# Mutating a nanobody against a Synechococcus sigma-B regulator

The starting design is a 116-residue nanobody that sits across several helices and a neighbouring loop of its target, the sigma-B activity negative regulator from an unclassified Synechococcus.

Target sequence: MIAMASASPSHRESFLVPSQLDGVGEVLARFERLRSAQINDTLWVEGQTALMEGFTNAVRHAHRDLSPPPPIAIELSRSSVELRIQIDDHGPGYDMEEAWRQLDREQASSDYDPLEREAHWGLVLLRQLQRQRGWQITYQRRREQGYRLSISHRIDPLPSQAPSGAGSGG

Starting nanobody: EVQLVESGGGLVQPGRSLTLSCAASGFSISIYAMGWYRQAPGKQRELVAAIYATVTYYADSVKGRFTISRDNAKNSIYLQMNSLRPEDTALYYCAALDLVTREIYWGQGTQVTVSS

Residues are numbered sequentially along each chain, without an antibody numbering scheme. All structures and all gains or losses in binding come from computation, not experiment.

In the binder's CDR2, Y52 lies among target T49, M52, E53, W121 and L125. In CDR3, the backbones of L99 and V100 hydrogen bond to target R60, while framework residues Y37 and L47 meet the target loop from D113 to L115. Each trial mutates the best design so far, called the parent.

## Trial 1: Y52F

Does binder Y52 need its hydroxyl? Y52F is expected to make little difference, so the parent stays. Phenylalanine cannot hydrogen bond to target E53 and keeps only L125 among the tyrosine's partners. Binder V100 also loses its backbone bond to target R60. The contacts do not explain why these losses cost so little.

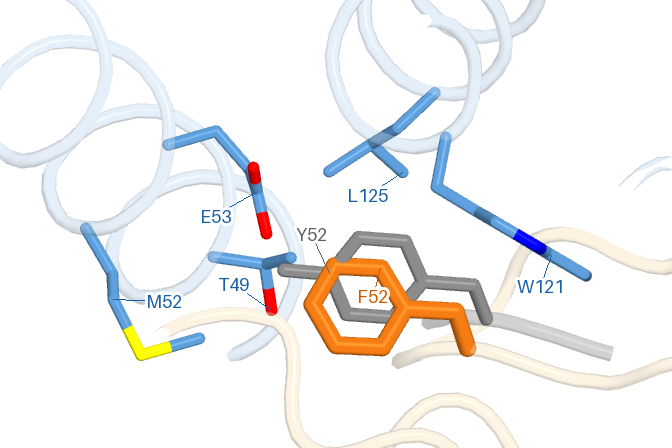
Y52F, with the old side chain in gray, the new one in orange, and target T49, M52, E53, W121 and L125 in blue. These views use one predicted model apiece and draw its polar contacts as dashes; only those that persist from model to model count as bonds in the text.

## Trial 2: Y57R

What happens when arginine replaces a CDR2 tyrosine? Y57R is expected to help, and it is carried forward. The tyrosine rests against target Y112 and P114 and hydrogen bonds to the Y112 backbone, whereas arginine lies against target W121. A positive side chain can interact favorably with an aromatic ring, which may outweigh the lost loop contacts.

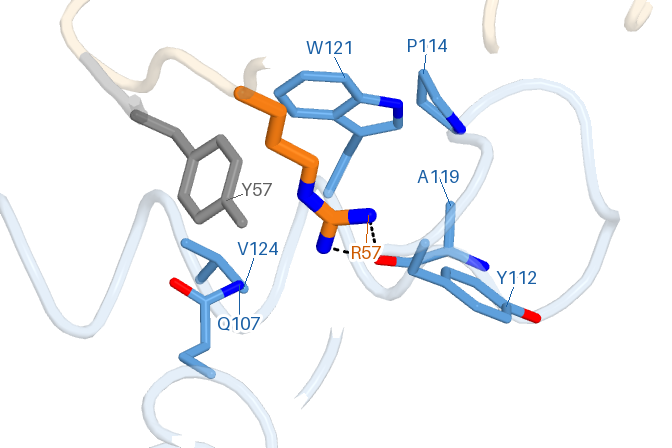
Y57R near target Q107, Y112, P114 and W121.

## Trial 3: V55F

How does an aromatic ring fare at CDR2 position 55? V55F is expected to hurt, and valine stays. Valine touches target W121, L125 and Q128, but phenylalanine retains only Q128. Despite some new contacts elsewhere, binder L99 also loses its backbone bond to target R60. The ring probably fits this helix surface less well than a compact, branched side chain.

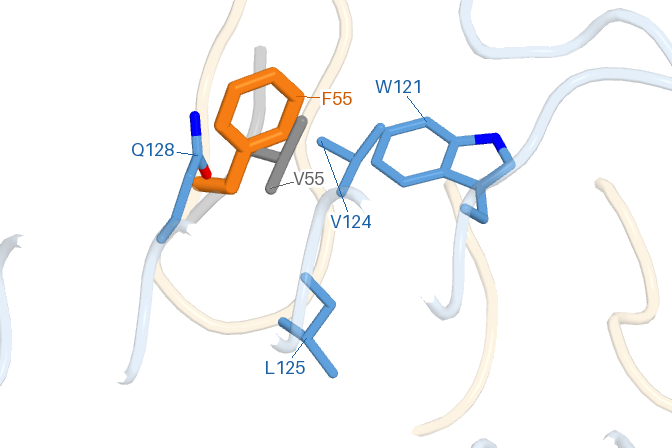
V55F beside target W121, V124, L125 and Q128.

## Trial 4: I31F

What does a larger side chain do in CDR1? The parent is kept, because I31F is expected to hurt. Isoleucine only grazes the target, while phenylalanine presses against target L28, Q48 and M52. However, binder V100 loses touch with target V24 and M52, suggesting that the ring gains its contacts at the expense of CDR3.

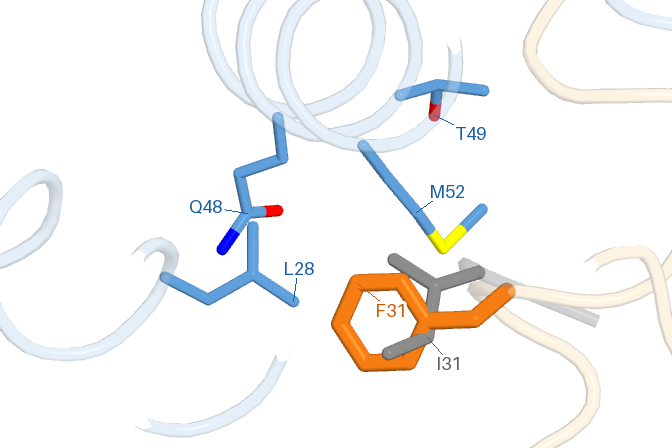
I31F among target L28, Q48, T49 and M52.

## Trial 5: R57I

Can a branched hydrocarbon stand in for binder R57? R57I is expected to hurt badly and is dropped. The parent's arginine contacts target W121, but the mutant cannot be placed reliably on the target, leaving no new contacts to interpret. Losing arginine's reach or charge is a possible cause.

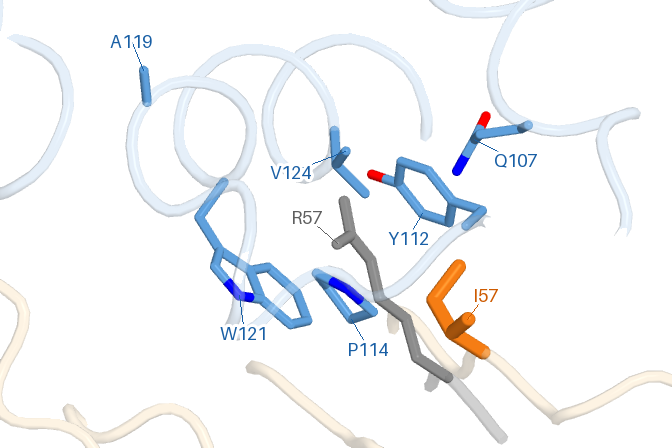
R57I with target Y112, P114, W121 and V124.

## Trial 6: V100L

What comes of an extra carbon at CDR3 position 100? V100L is expected to hurt, so valine remains. Valine nestles against target L21, V24 and M52. Leucine keeps V24 and the backbone bond to target R60 but gives up L21 and M52. Both side chains are hydrophobic, so shape is the likely difference.

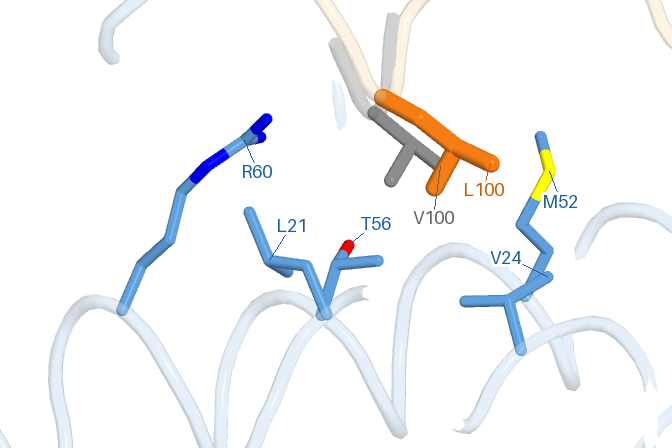
V100L near target L21, V24, M52 and R60.

## Trial 7: R57S + L99W + R102E

How do a smaller residue in CDR2 and a ring and an acid in CDR3 combine? Together, R57S + L99W + R102E are expected to hurt, and none is retained. Serine gives up arginine's contact with target W121 and only brushes Y112 and P114. Binder W99 also leaves W121, meeting target M52, E53 and T56 instead. Binder E102 replaces a like-charge pairing with a salt bridge to target R60.

The lost W121 contacts may outweigh that bridge, although binder L97 now reaches the ring. This trial cannot separate the mutations' effects.

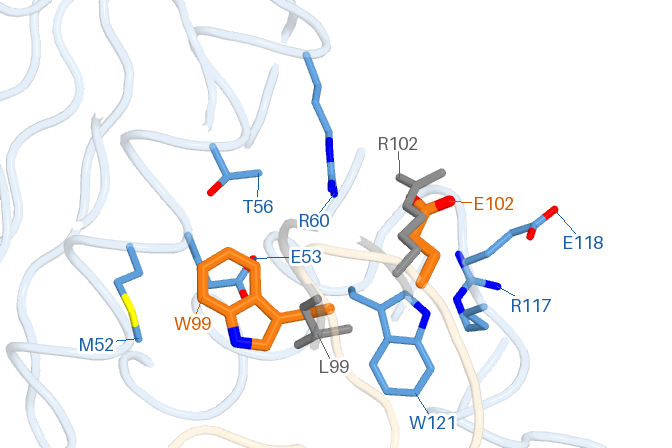
L99W and R102E with target M52, E53, T56, R60 and W121.

## Trial 8: V55I + R57H + I104L

What if histidine at binder position 57 accompanies two conservative swaps? V55I + R57H + I104L is expected to hurt, leaving the parent unchanged. Histidine behaves like the original tyrosine, touching target Y112 and P114 and bonding to the Y112 backbone. Neither it nor binder I55 contacts target W121, and binder L104 has only a glancing contact with target L115, where isoleucine sat more closely. Any of these shifts could contribute.

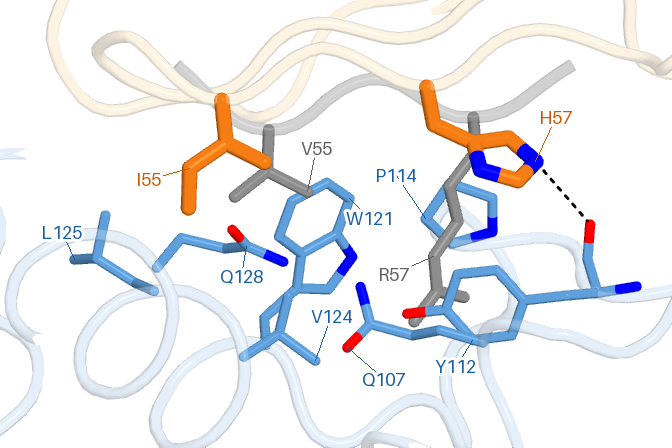
V55I and R57H with target Y112, P114, W121, L125 and Q128.

## Trial 9: V55I

What does V55I do alone? It is expected to leave binding about the same, and the parent keeps valine. Isoleucine preserves the contacts with target W121, L125 and Q128 and adds V124. The site appears to accept either branched side chain, which suggests that the loss in trial 8 comes from the other mutations or from the combination.

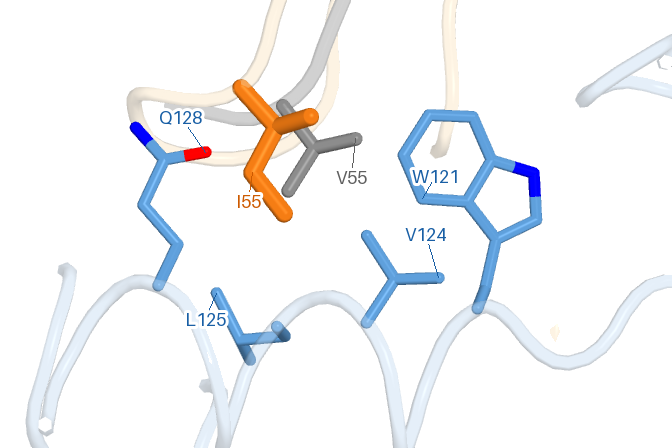
V55I beside target W121, V124, L125 and Q128.

## Trial 10: A53L

How does CDR2 respond when A53 grows to leucine? A53L is expected to hurt severely and is set aside. Alanine sits against target T49, while the leucine design has no dependable modelled position on the target. The space beside this helix may be too tight for leucine, though no contacts are available to confirm that.

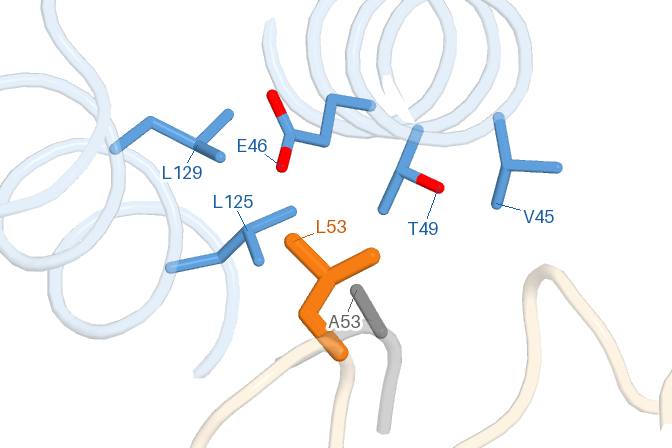
A53L near target V45, E46, T49, L125 and L129.

## Trial 11: I31L

Does the branching of binder residue 31 matter? I31L is expected neither to help nor to hurt, so the parent stands. Isoleucine skims target L28, Q48, T49 and M52, and leucine settles against L28. Unlike phenylalanine, it leaves the contacts of binder V100 intact, which may be why it is tolerated.

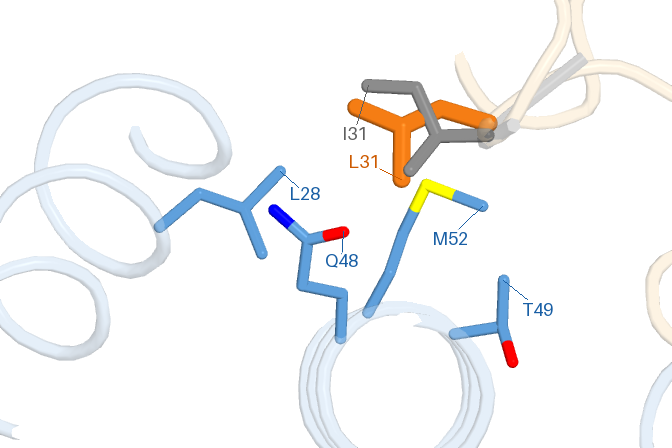
I31L among target L28, Q48, T49 and M52.

## Trial 12: R57W

How does a broad aromatic ring compare with binder R57? Arginine stays, as R57W is expected to hurt. Tryptophan leaves target W121 for Y112 and P114, the loop residues that tyrosine and histidine also touch. A long, positive side chain seems to serve better here than a ring resting on the loop.

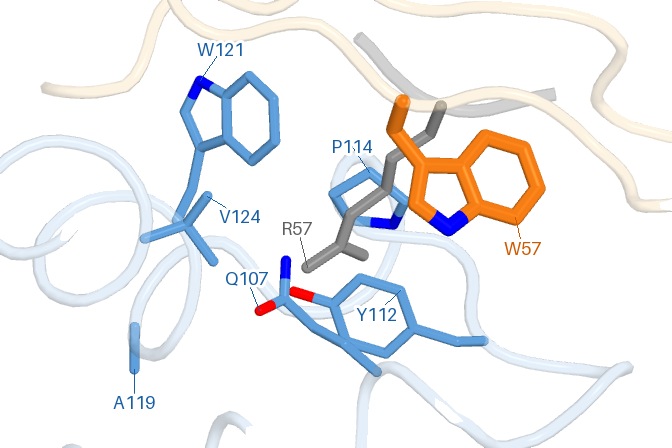
R57W near target Q107, Y112, P114 and W121.

## Trial 13: S30D

What does a negative charge bring to CDR1? S30D is expected to hurt and is not kept. Serine and aspartate both touch target V45, so the contacts do not account for the result. One possibility is that a charged group pays more for shedding water beside a hydrophobic residue.

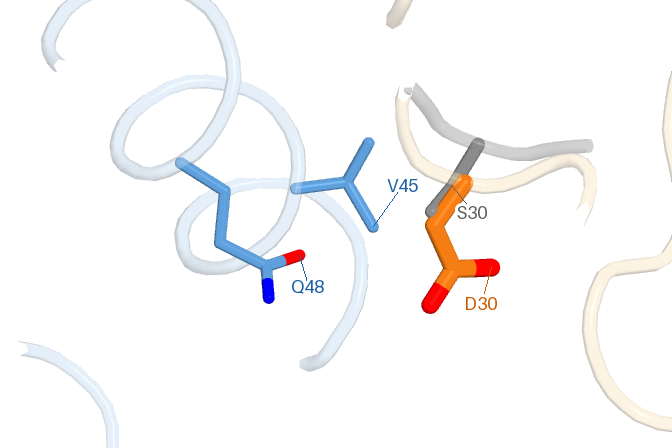
S30D beside target V45 and Q48.

## Trial 14: A50R

What about another arginine next to target W121? A50R is expected to hurt, and the binder keeps alanine. Arginine maintains alanine's contact with W121 and adds target P114, so the penalty is not evident from the contacts. Crowding, or repulsion from binder R57, could be responsible.

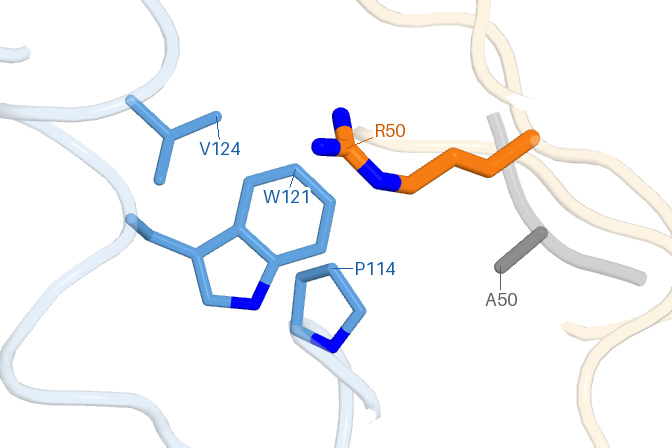
A50R with target P114, W121 and V124.

## Trial 15: L99R

What happens when a CDR3 leucine gives way to a positive charge? L99R is expected to help greatly, and this design becomes the parent. Arginine preserves leucine's contact with target W121 and its backbone bond to target R60. It also lies along target M52 and forms a salt bridge with E53. The gain plausibly comes from matching a mixed surface, with the hydrocarbon stem covering nonpolar groups and the charged tip pairing with the acid.

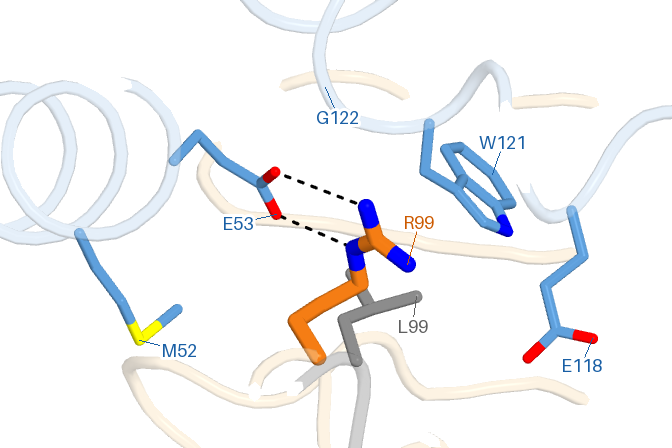
L99R among target M52, E53, E118 and W121.

## Trial 16: I31L + A53S + R102E

What follows from one mutation in each CDR? I31L + A53S + R102E is expected to help, and all three are carried forward. Binder L31 touches target Q48 and M52, just as isoleucine does in the parent. Binder S53 stays small, adds a hydrogen bond to target T49, and trades a contact with target E46 for L125. Binder E102 removes the like charge beside target R60, although this time it forms no salt bridge.

I31L was neutral in an earlier parent, so the hydrogen bond and the relief of repulsion are plausible contributors, but neither is tested alone.

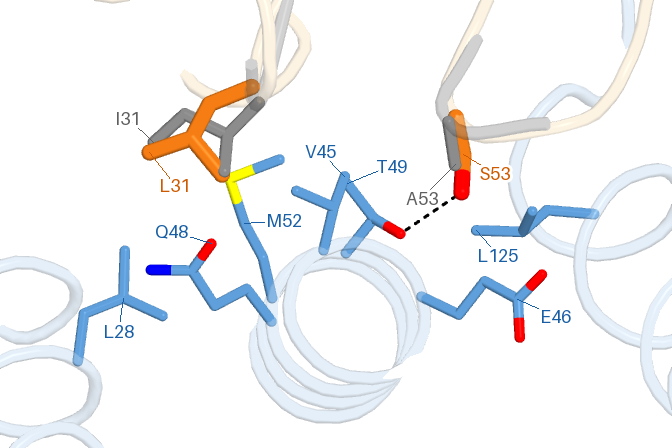
A53S and I31L with target E46, Q48, T49, M52 and L125.

## The resulting design

The best design overall comes from trial 16 and carries I31L + A53S + Y57R + L99R + R102E. It is predicted to bind far better than the starting nanobody, and its interface is modelled with confidence.

Final sequence: EVQLVESGGGLVQPGRSLTLSCAASGFSISLYAMGWYRQAPGKQRELVAAIYSTVTRYADSVKGRFTISRDNAKNSIYLQMNSLRPEDTALYYCAALDRVTEEIYWGQGTQVTVSS

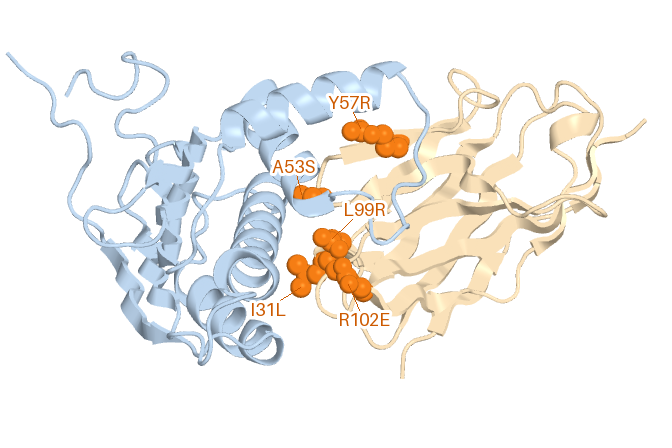
The whole final complex, with the target in pale blue, the binder in pale orange and the side chains that differ from the start as orange spheres.

## What this target wants from a binder

The predictions favor a binder that covers target M52, W121 and L125 while complementing the nearby charges of E53 and R60. The clearest preferences are for arginine at binder position 99, bridging to target E53, and at position 57, which in the final design touches target Q107, Y112 and P114 rather than W121.

Around these, the models favor compact, branched hydrophobic residues on the binder: valine at 100, valine or isoleucine at 55, and leucine or isoleucine at 31. Serine at 53 and glutamate at 102 are supported as part of a combination. Binder Y52 remains central, though phenylalanine is tolerated, and framework Y37 and L47 hold the target loop but are untested.

The predictions argue against bulk at binder position 53, arginine at 50, phenylalanine at 31 or 55, leucine at 100, aspartate at 30, and isoleucine or an aromatic ring at 57. Extra contact alone does not reliably improve predicted binding, and a match of shape and charge appears to matter more.